The surface that the binder covers on its target, an HK97 gp10 family phage protein from unclassified Betaproteobacteria, is mostly helical, with loop residues at its margins. It mixes charged and polar side chains with alanines and aromatic rings.

The target sequence, which may be one domain of the protein, is: MINFEEKRAAAAAHIRRTVDEVLKVAQSARASAMVAGGSKPHVSISKQVSDLNDAYFRAMLSGIEFATRGHFDHGRESYGFTEWILRGRLVDVTVRAKQGDPG

The starting design, a 70-residue minibinder, is: SPSIEDEVLLYAAWGRLAAIRTLRKEGGPRPELRQFADPAIPILERLVRRGNPEAREILEEIRRELAAAR

Modelled complex:
Amino acid sequence: MINFEEKRAAAAAHIRRTVDEVLKVAQSARASAMVAGGSKPHVSISKQVSDLNDAYFRAMLSGIEFATRGHFDHGRESYGFTEWILRGRLVDVTVRAKQGDPG
Amino acid sequence: SPSIEDEVLLYAAWGRLAAIRTLRKEGGPRPELRQFADPAIPILERLVRRGNPEAREILEEIRRELAAAR
């Protein structure tokens, strides 16, 4: 027997676990991350890279796509960074790759 | 049969394996692969103890990638 309260609790737990995994993947990749509240969470991730083909960076994107069952768009360039957006069913993720020397 | 929560954990673990494979293909050394692997291992071990064959497959593949790394 399934009721609406059990379905709602399962959905909330699913969202929380997805957010937690996205944060942990960002940690594994040594990226900074923050979460905005709301019924659909948004995770903002930032990492400084010298090359967008950096294996750590690409590994992070791959991990997030699997964890969310989503796909990042192909990026949008801006002044000093490139931004990818994944609009998932449960969670949105924005990744910003900051390009340039840290010094 | 796996619960919805177990399926979410399995998707996360497949993501870890995908990240590890990407990193090793580019020459990433074992300590860097462990950054992606270590958080998944205890979760996978728990799922294996609960009889999940897919978790065992992922865990074996992660261990193989770690063993092959520099």

Every structure and outcome described here comes from computation, and none from a laboratory measurement. Each mutant carries one replacement in the binder and is compared with the baseline, the best design up to that point. The first baseline is the starting design, which cannot be placed on the target with confidence.

## Mutant 1: L23→A

L23→A shortens a leucine in the binder's first helix, whose contacts are unknown in the starting design. The mutant ranks lower and is set aside. Its position on the target is also uncertain, so contacts cannot explain the result, although the loss of hydrophobic surface is a plausible cause.

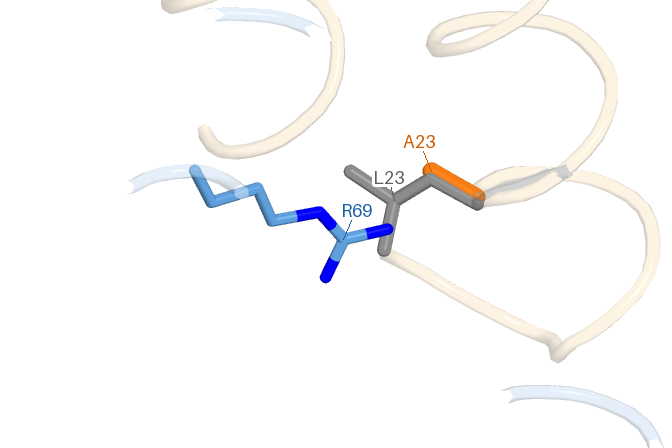
L23→A with target R69, the old binder laid onto the new pose; in the close-ups the old side chain is gray, the new one orange and target residues blue. Dashes in these pictures mark polar contacts in a single prediction; the text counts only contacts that most of the models share.

## Mutant 2: V8→M

V8→M exchanges a branched side chain in the first helix, with no reliably assigned partners, for a longer and more flexible one. The replacement is predicted to be tolerated, with no real gain, and valine stays. The complex is now modelled with confidence, and M8 lies against target H14 and R17. Methionine seems to fit beside the ring and the arginine stem, but a better-defined pose does not by itself raise the rank.

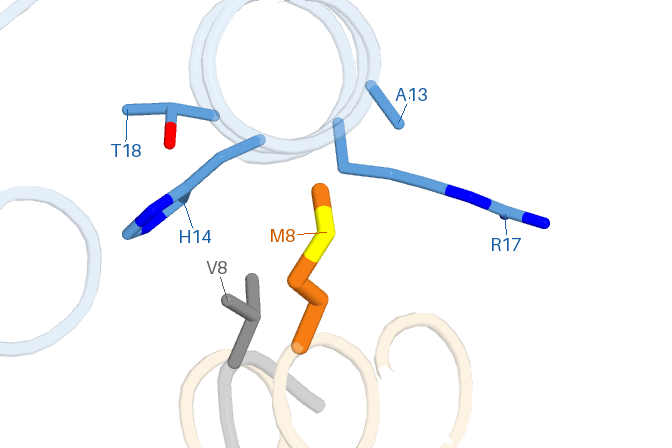
V8→M, shown with target A13, H14, R17 and T18.

## Mutant 3: V8→Y

V8→Y puts an aromatic ring in place of the same valine, whose contacts in the baseline remain undefined. This mutant ranks level with the baseline and is not kept. No dependable binding geometry emerges, so the result suggests only that extra bulk here makes little difference to the starting design.

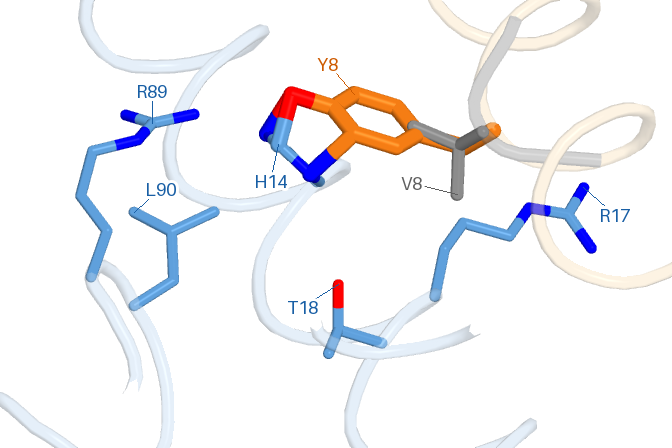
V8→Y, shown with target H14, R17, T18, R89 and L90.

## Mutant 4: R16→H

R16→H replaces a long, positively charged side chain in the first helix with a shorter, mostly neutral ring. The arginine's partners cannot yet be identified. In silico the mutant underperforms, and R16 is retained. Its placement stays unresolved, so the loss of reach or charge is only a conjectured cause.

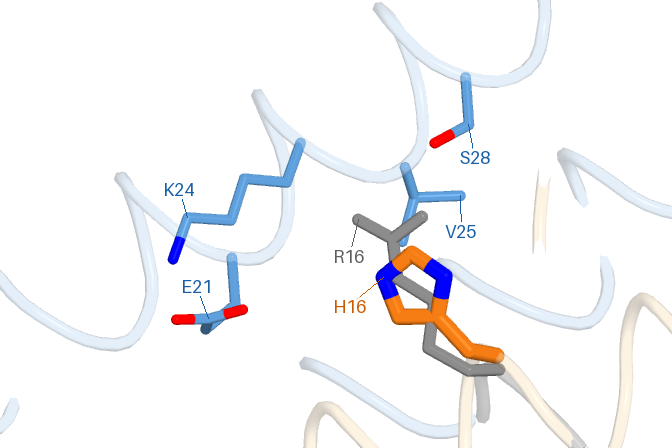
R16→H, shown with target E21, K24, V25 and S28.

## Mutant 5: Q35→E

In the binder's second helix, Q35→E adds a negative charge to a glutamine with no established contacts, while keeping nearly the same shape. The replacement is predicted to be damaging and is dropped. There is again no trustworthy complex to inspect. A carboxylate costs more to remove from water than an amide does, which could matter here.

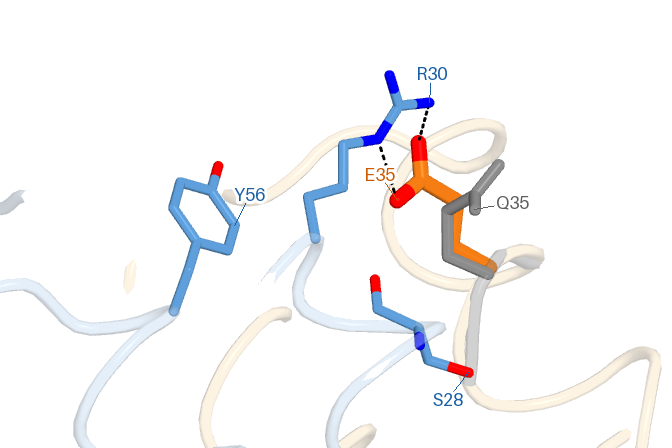
Q35→E, shown with target S28, R30 and Y56.

## Mutant 6: Q35→L

Q35→L makes the same glutamine, still without known partners, into a hydrophobic residue. The mutant ranks higher and becomes the baseline. The binder now has a well-defined position, in which the backbone of L35 forms a hydrogen bond to target S28. Glutamine could supply the same backbone atoms, so the side chain probably acts indirectly. Leucine may steady the helix or suit a partly sheltered setting, consistent with its ranking above glutamine while glutamate ranks below.

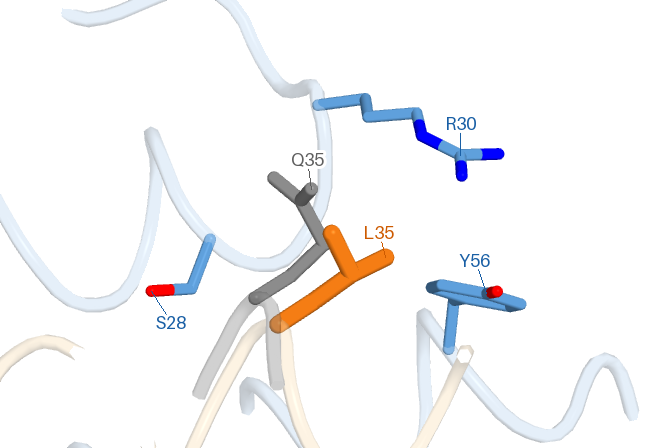
Q35→L, shown with target S28, R30 and Y56.

## Mutant 7: Y11→D

Binder Y11, in the first helix, rests against the target loop residue R69 and forms a hydrogen bond to it. Y11→D substitutes a short, acidic side chain. The mutant outperforms the baseline in silico by a large margin and is carried forward. D11 stays against target R69 and makes a salt bridge with it, while the salt bridge between binder R16 and target E21 disappears. A compact polar group probably sits beside this arginine more easily than a bulky ring, though this comparison cannot separate size from charge.

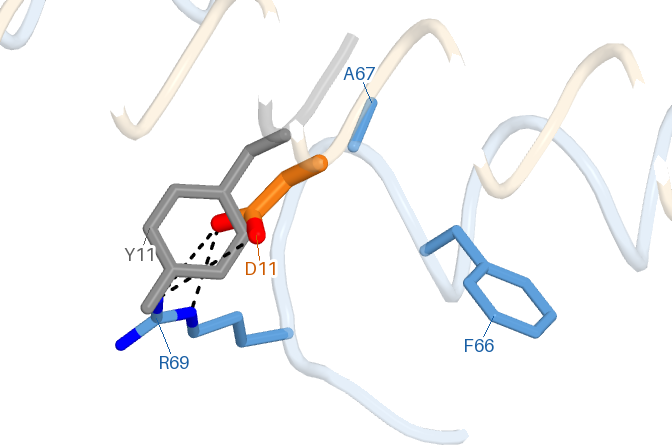
Y11→D, shown with target F66, A67 and R69.

## Mutant 8: E26→V

E26→V removes a glutamate in the first helix that touches target A55 and forms a salt bridge with target R58. The rank is essentially unchanged, so E26 stays. Valine only grazes target A55 and cannot pair with the arginine. Elsewhere, binder R16 recovers its salt bridge with target E21 and settles against target V25. These gains may offset the loss, or the original ion pair may simply contribute little.

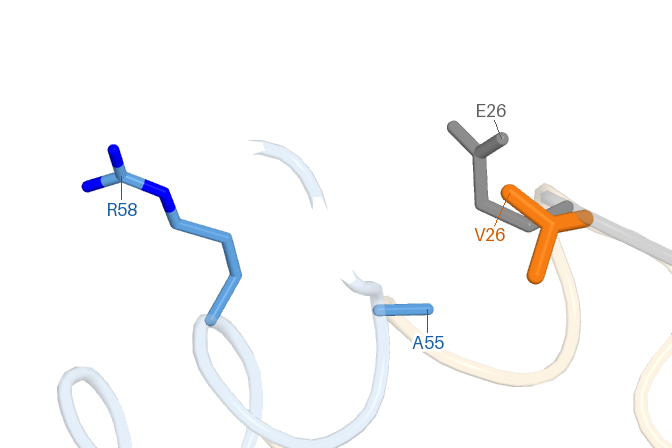
E26→V, shown with target A55 and R58.

## Mutant 9: P39→K

Binder P39, in the second helix, makes only glancing contact with target S28. P39→K trades its rigid ring for a flexible, positively charged chain. The replacement is predicted to be severely damaging and is rejected. The binder can no longer be positioned reliably, an effect that so slight a contact does not explain. Proline may instead fix the local backbone shape that presents the neighbouring residues to the target.

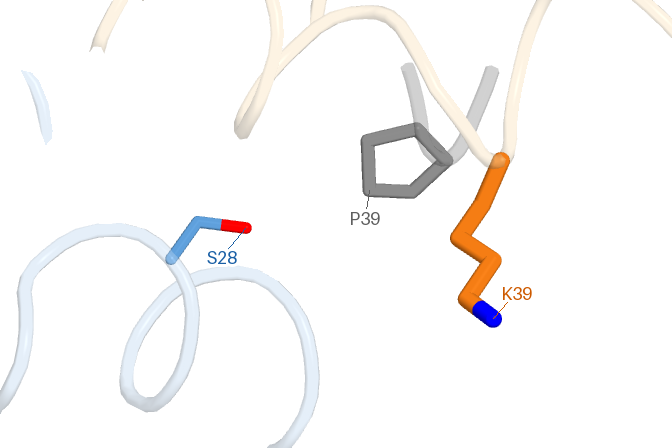
P39→K, shown with target S28.

## Mutant 10: D11→F

D11→F returns an aromatic ring to the position where aspartate lies against target R69 and pairs with its charge. This mutant ranks far lower, and the baseline stands. The modelled complex becomes uncertain. Both tyrosine and phenylalanine fall well short of aspartate, which suggests that a large ring is poorly accommodated here, and phenylalanine also lacks any polar group to offer the arginine.

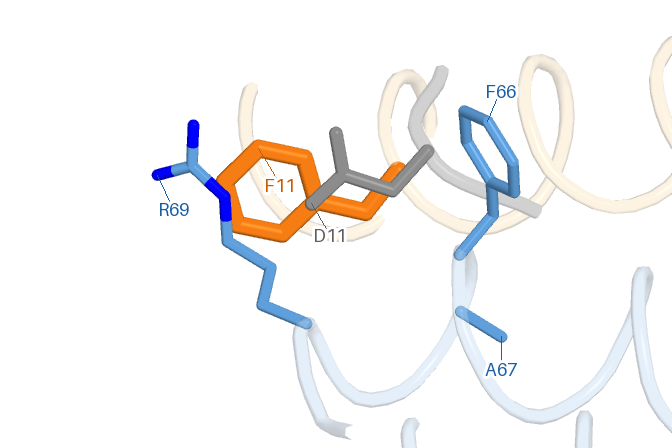
D11→F, shown with target F66, A67 and R69.

## Mutant 11: D11→N

D11→N keeps the size and polarity of the aspartate that contacts target R69, but removes the charge behind their salt bridge. The replacement is predicted to be tolerated, without advantage, so aspartate remains. N11 still lies against target R69, with no ion pair. The large gain from replacing tyrosine therefore seems to owe more to a small, polar side chain than to negative charge.

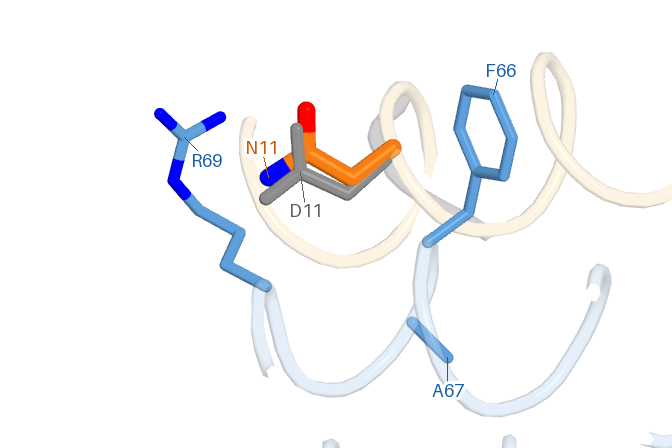
D11→N, shown with target F66, A67 and R69.

## Mutant 12: A19→F

Binder A19, in the first helix, sits against target A59. A19→F greatly enlarges its side chain. The mutant underperforms heavily in silico and is discarded. Confidence in the binder's placement is lost, leaving no new contacts to interpret. Facing alanines let helices approach closely, and a phenyl ring probably has no room between them.

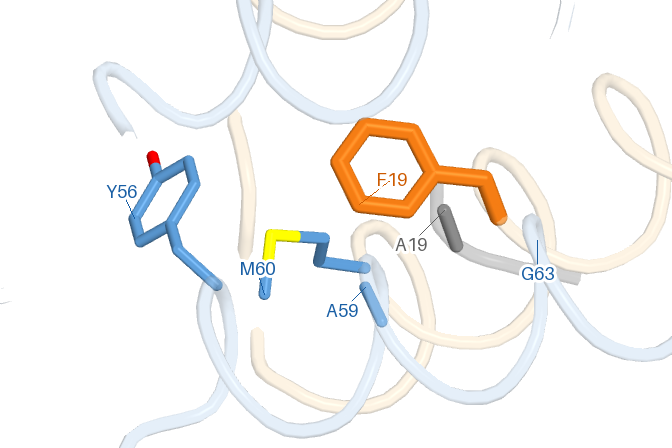
A19→F, shown with target Y56, A59, M60 and G63.

## Mutant 13: A12→G

A12→G deletes the methyl group with which the first helix leans on target E21. The rank falls sharply, and alanine is kept. G12 merely brushes target E21 and A67. Glycine probably leaves a gap in a snug part of the interface, and its flexibility may also destabilise the helix.

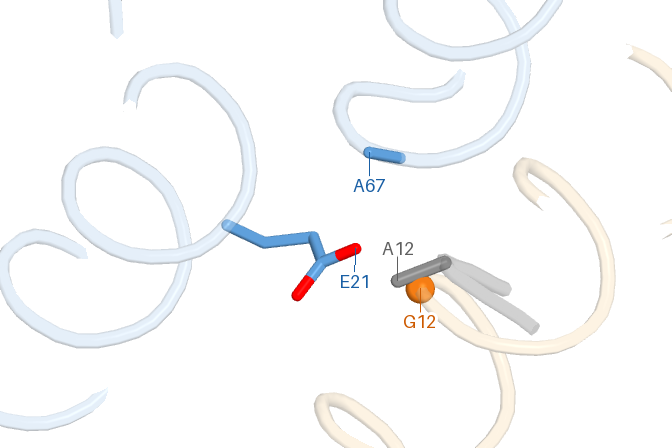
A12→G, shown with target E21 and A67.

## Mutant 14: V8→D

In the current baseline, binder V8 nestles against target H14 and R17. V8→D places a carboxylate there. The replacement is predicted to be damaging and is not adopted.

D8 nonetheless keeps both contacts, and adds a hydrogen bond to target H14 and salt bridges with target R17 and R69. Binder R16 gains a salt bridge with target E21 and contact with target V25, but loses its hydrogen bond to the backbone of target K24. Binder I4 also parts from target H14, and binder D11 no longer rests on target R69. The new polar interactions may not repay this lost packing and the cost of shielding a charge from water. Together with the tolerance of methionine and tyrosine in the starting design, this points to a preference for uncharged, largely hydrophobic side chains.

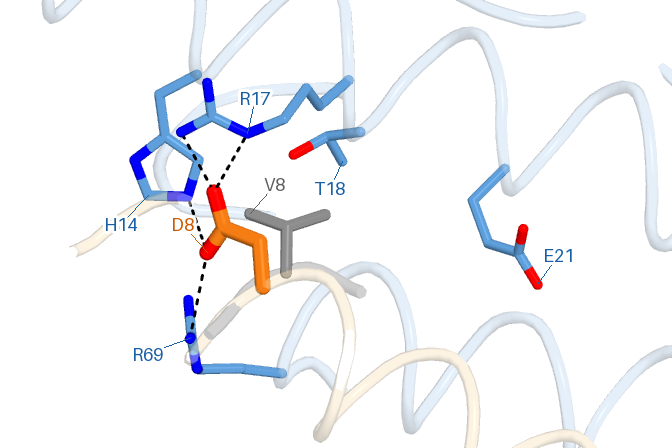
V8→D, shown with target H14, R17, T18, E21 and R69.

## Mutant 15: A18→S

Binder A18, in the first helix, touches the ring of target F66. A18→S adds a hydroxyl group to it. The replacement is predicted to be advantageous and joins the baseline. S18 preserves the contact with target F66 and forms a hydrogen bond to target S62. Serine appears small enough to keep the close fit while reaching a polar partner that alanine's methyl group cannot use.

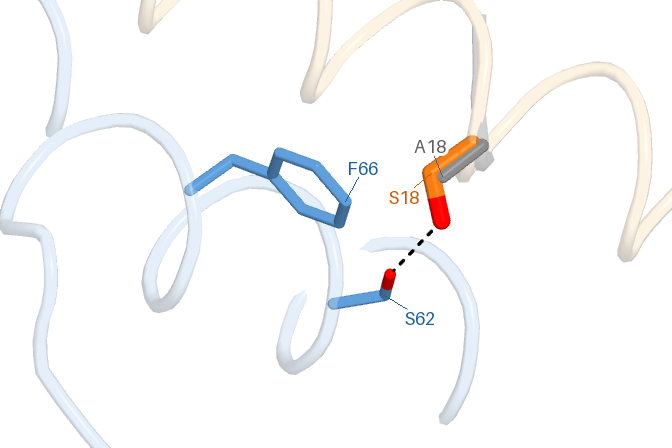
A18→S, shown with target S62 and F66.

## Mutant 16: W14→R

W14→R exchanges a tryptophan in the first helix, which lies on target F66, for a long cationic side chain. The mutant ranks about the same, and tryptophan is retained. R14 maintains contact with target F66 but brings its positive charge near target R69. Binder R16 meanwhile gains the salt bridge with target E21 and gives up its hydrogen bond to the backbone of target K24. Arginine's stem and flat tip can apparently cover the ring adequately, and any repulsion is either mild or offset.

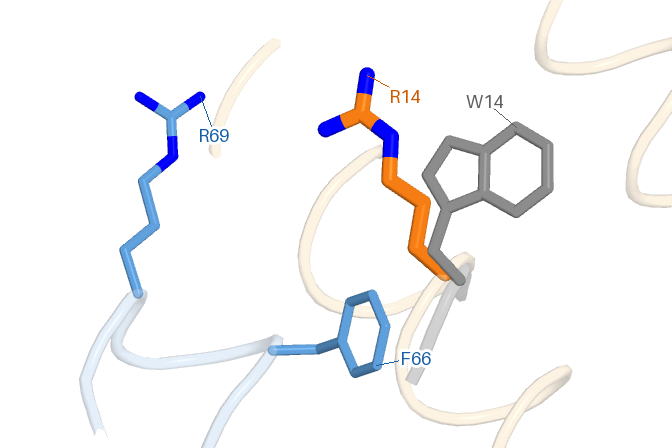
W14→R, shown with target F66 and R69.

## Mutant 17: T22→I

Binder T22, in the first helix, contacts target R58 and A59. T22→I keeps the branched shape but replaces the hydroxyl with hydrocarbon. This mutant outperforms the baseline in silico and takes its place. I22 touches the same residues, and the larger nonpolar side chain probably fits the arginine stem and the alanine better. Binder R16 again swaps its hydrogen bond to the backbone of target K24 for the salt bridge with target E21. That swap also accompanies W14→R without a gain, so it is the less likely explanation.

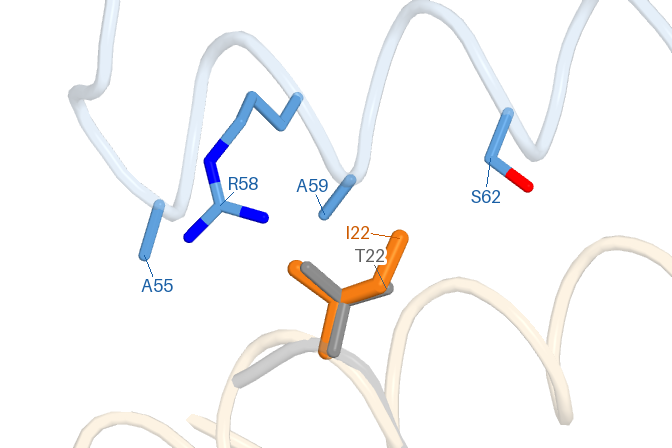
T22→I, shown with target A55, R58, A59 and S62.

## The resulting design

The best design overall carries Y11→D + A18→S + T22→I + Q35→L. It ranks far higher than the starting design, and its interface is predicted with confidence.

Its sequence is: SPSIEDEVLLDAAWGRLSAIRILRKEGGPRPELRLFADPAIPILERLVRRGNPEAREILEEIRRELAAAR

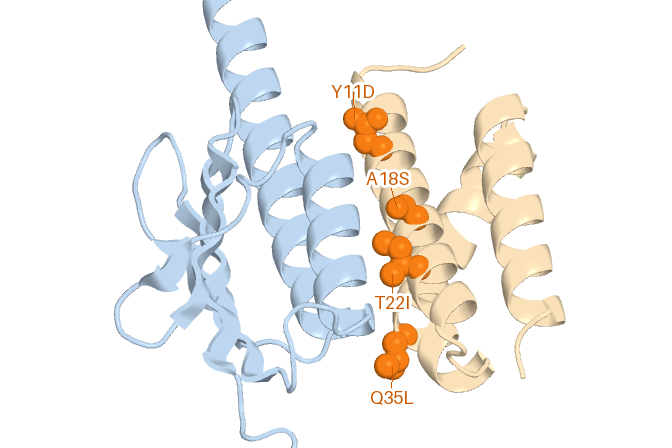
The whole final complex, with the target pale blue, the binder pale orange and the side chains that differ from the start as orange spheres.

## What the predictions favor against this target

The binder's first helix carries most of the modelled interface. The predictions favor alanine at binder positions 12 and 19, against target E21 and A59, and a small hydrogen-bonding serine at 18, beside target S62 and F66. Hydrophobic side chains are favored at 22, over target R58 and A59, and at 23, where leucine meets target A55, Y56 and A59. Position 14 covers target F66 about equally well with tryptophan or arginine.

Around the target's basic residues, the predictions favor an uncharged, largely hydrophobic side chain at binder position 8 and a short polar one, aspartate or asparagine, at 11. Arginine is preferred to histidine at 16, where it reaches target E21, V25 and S28. Binder E5 and E7 pair with target R17 and R69, respectively, but are untested, and the salt bridge from binder E26 to target R58 appears dispensable.

In the second helix, leucine is favored at binder position 35 and proline at 39. Binder E32 forms a hydrogen bond to target Y56, and binder F36 lies against target S28, A29, Y56 and A59, though neither is varied here.

The predictions disfavor aromatic rings at binder positions 11 and 19, glycine at 12, alanine at 23, acidic residues at 8 and 35, and lysine at 39. Overall, they favor side chains sized for a close fit over the addition of salt bridges.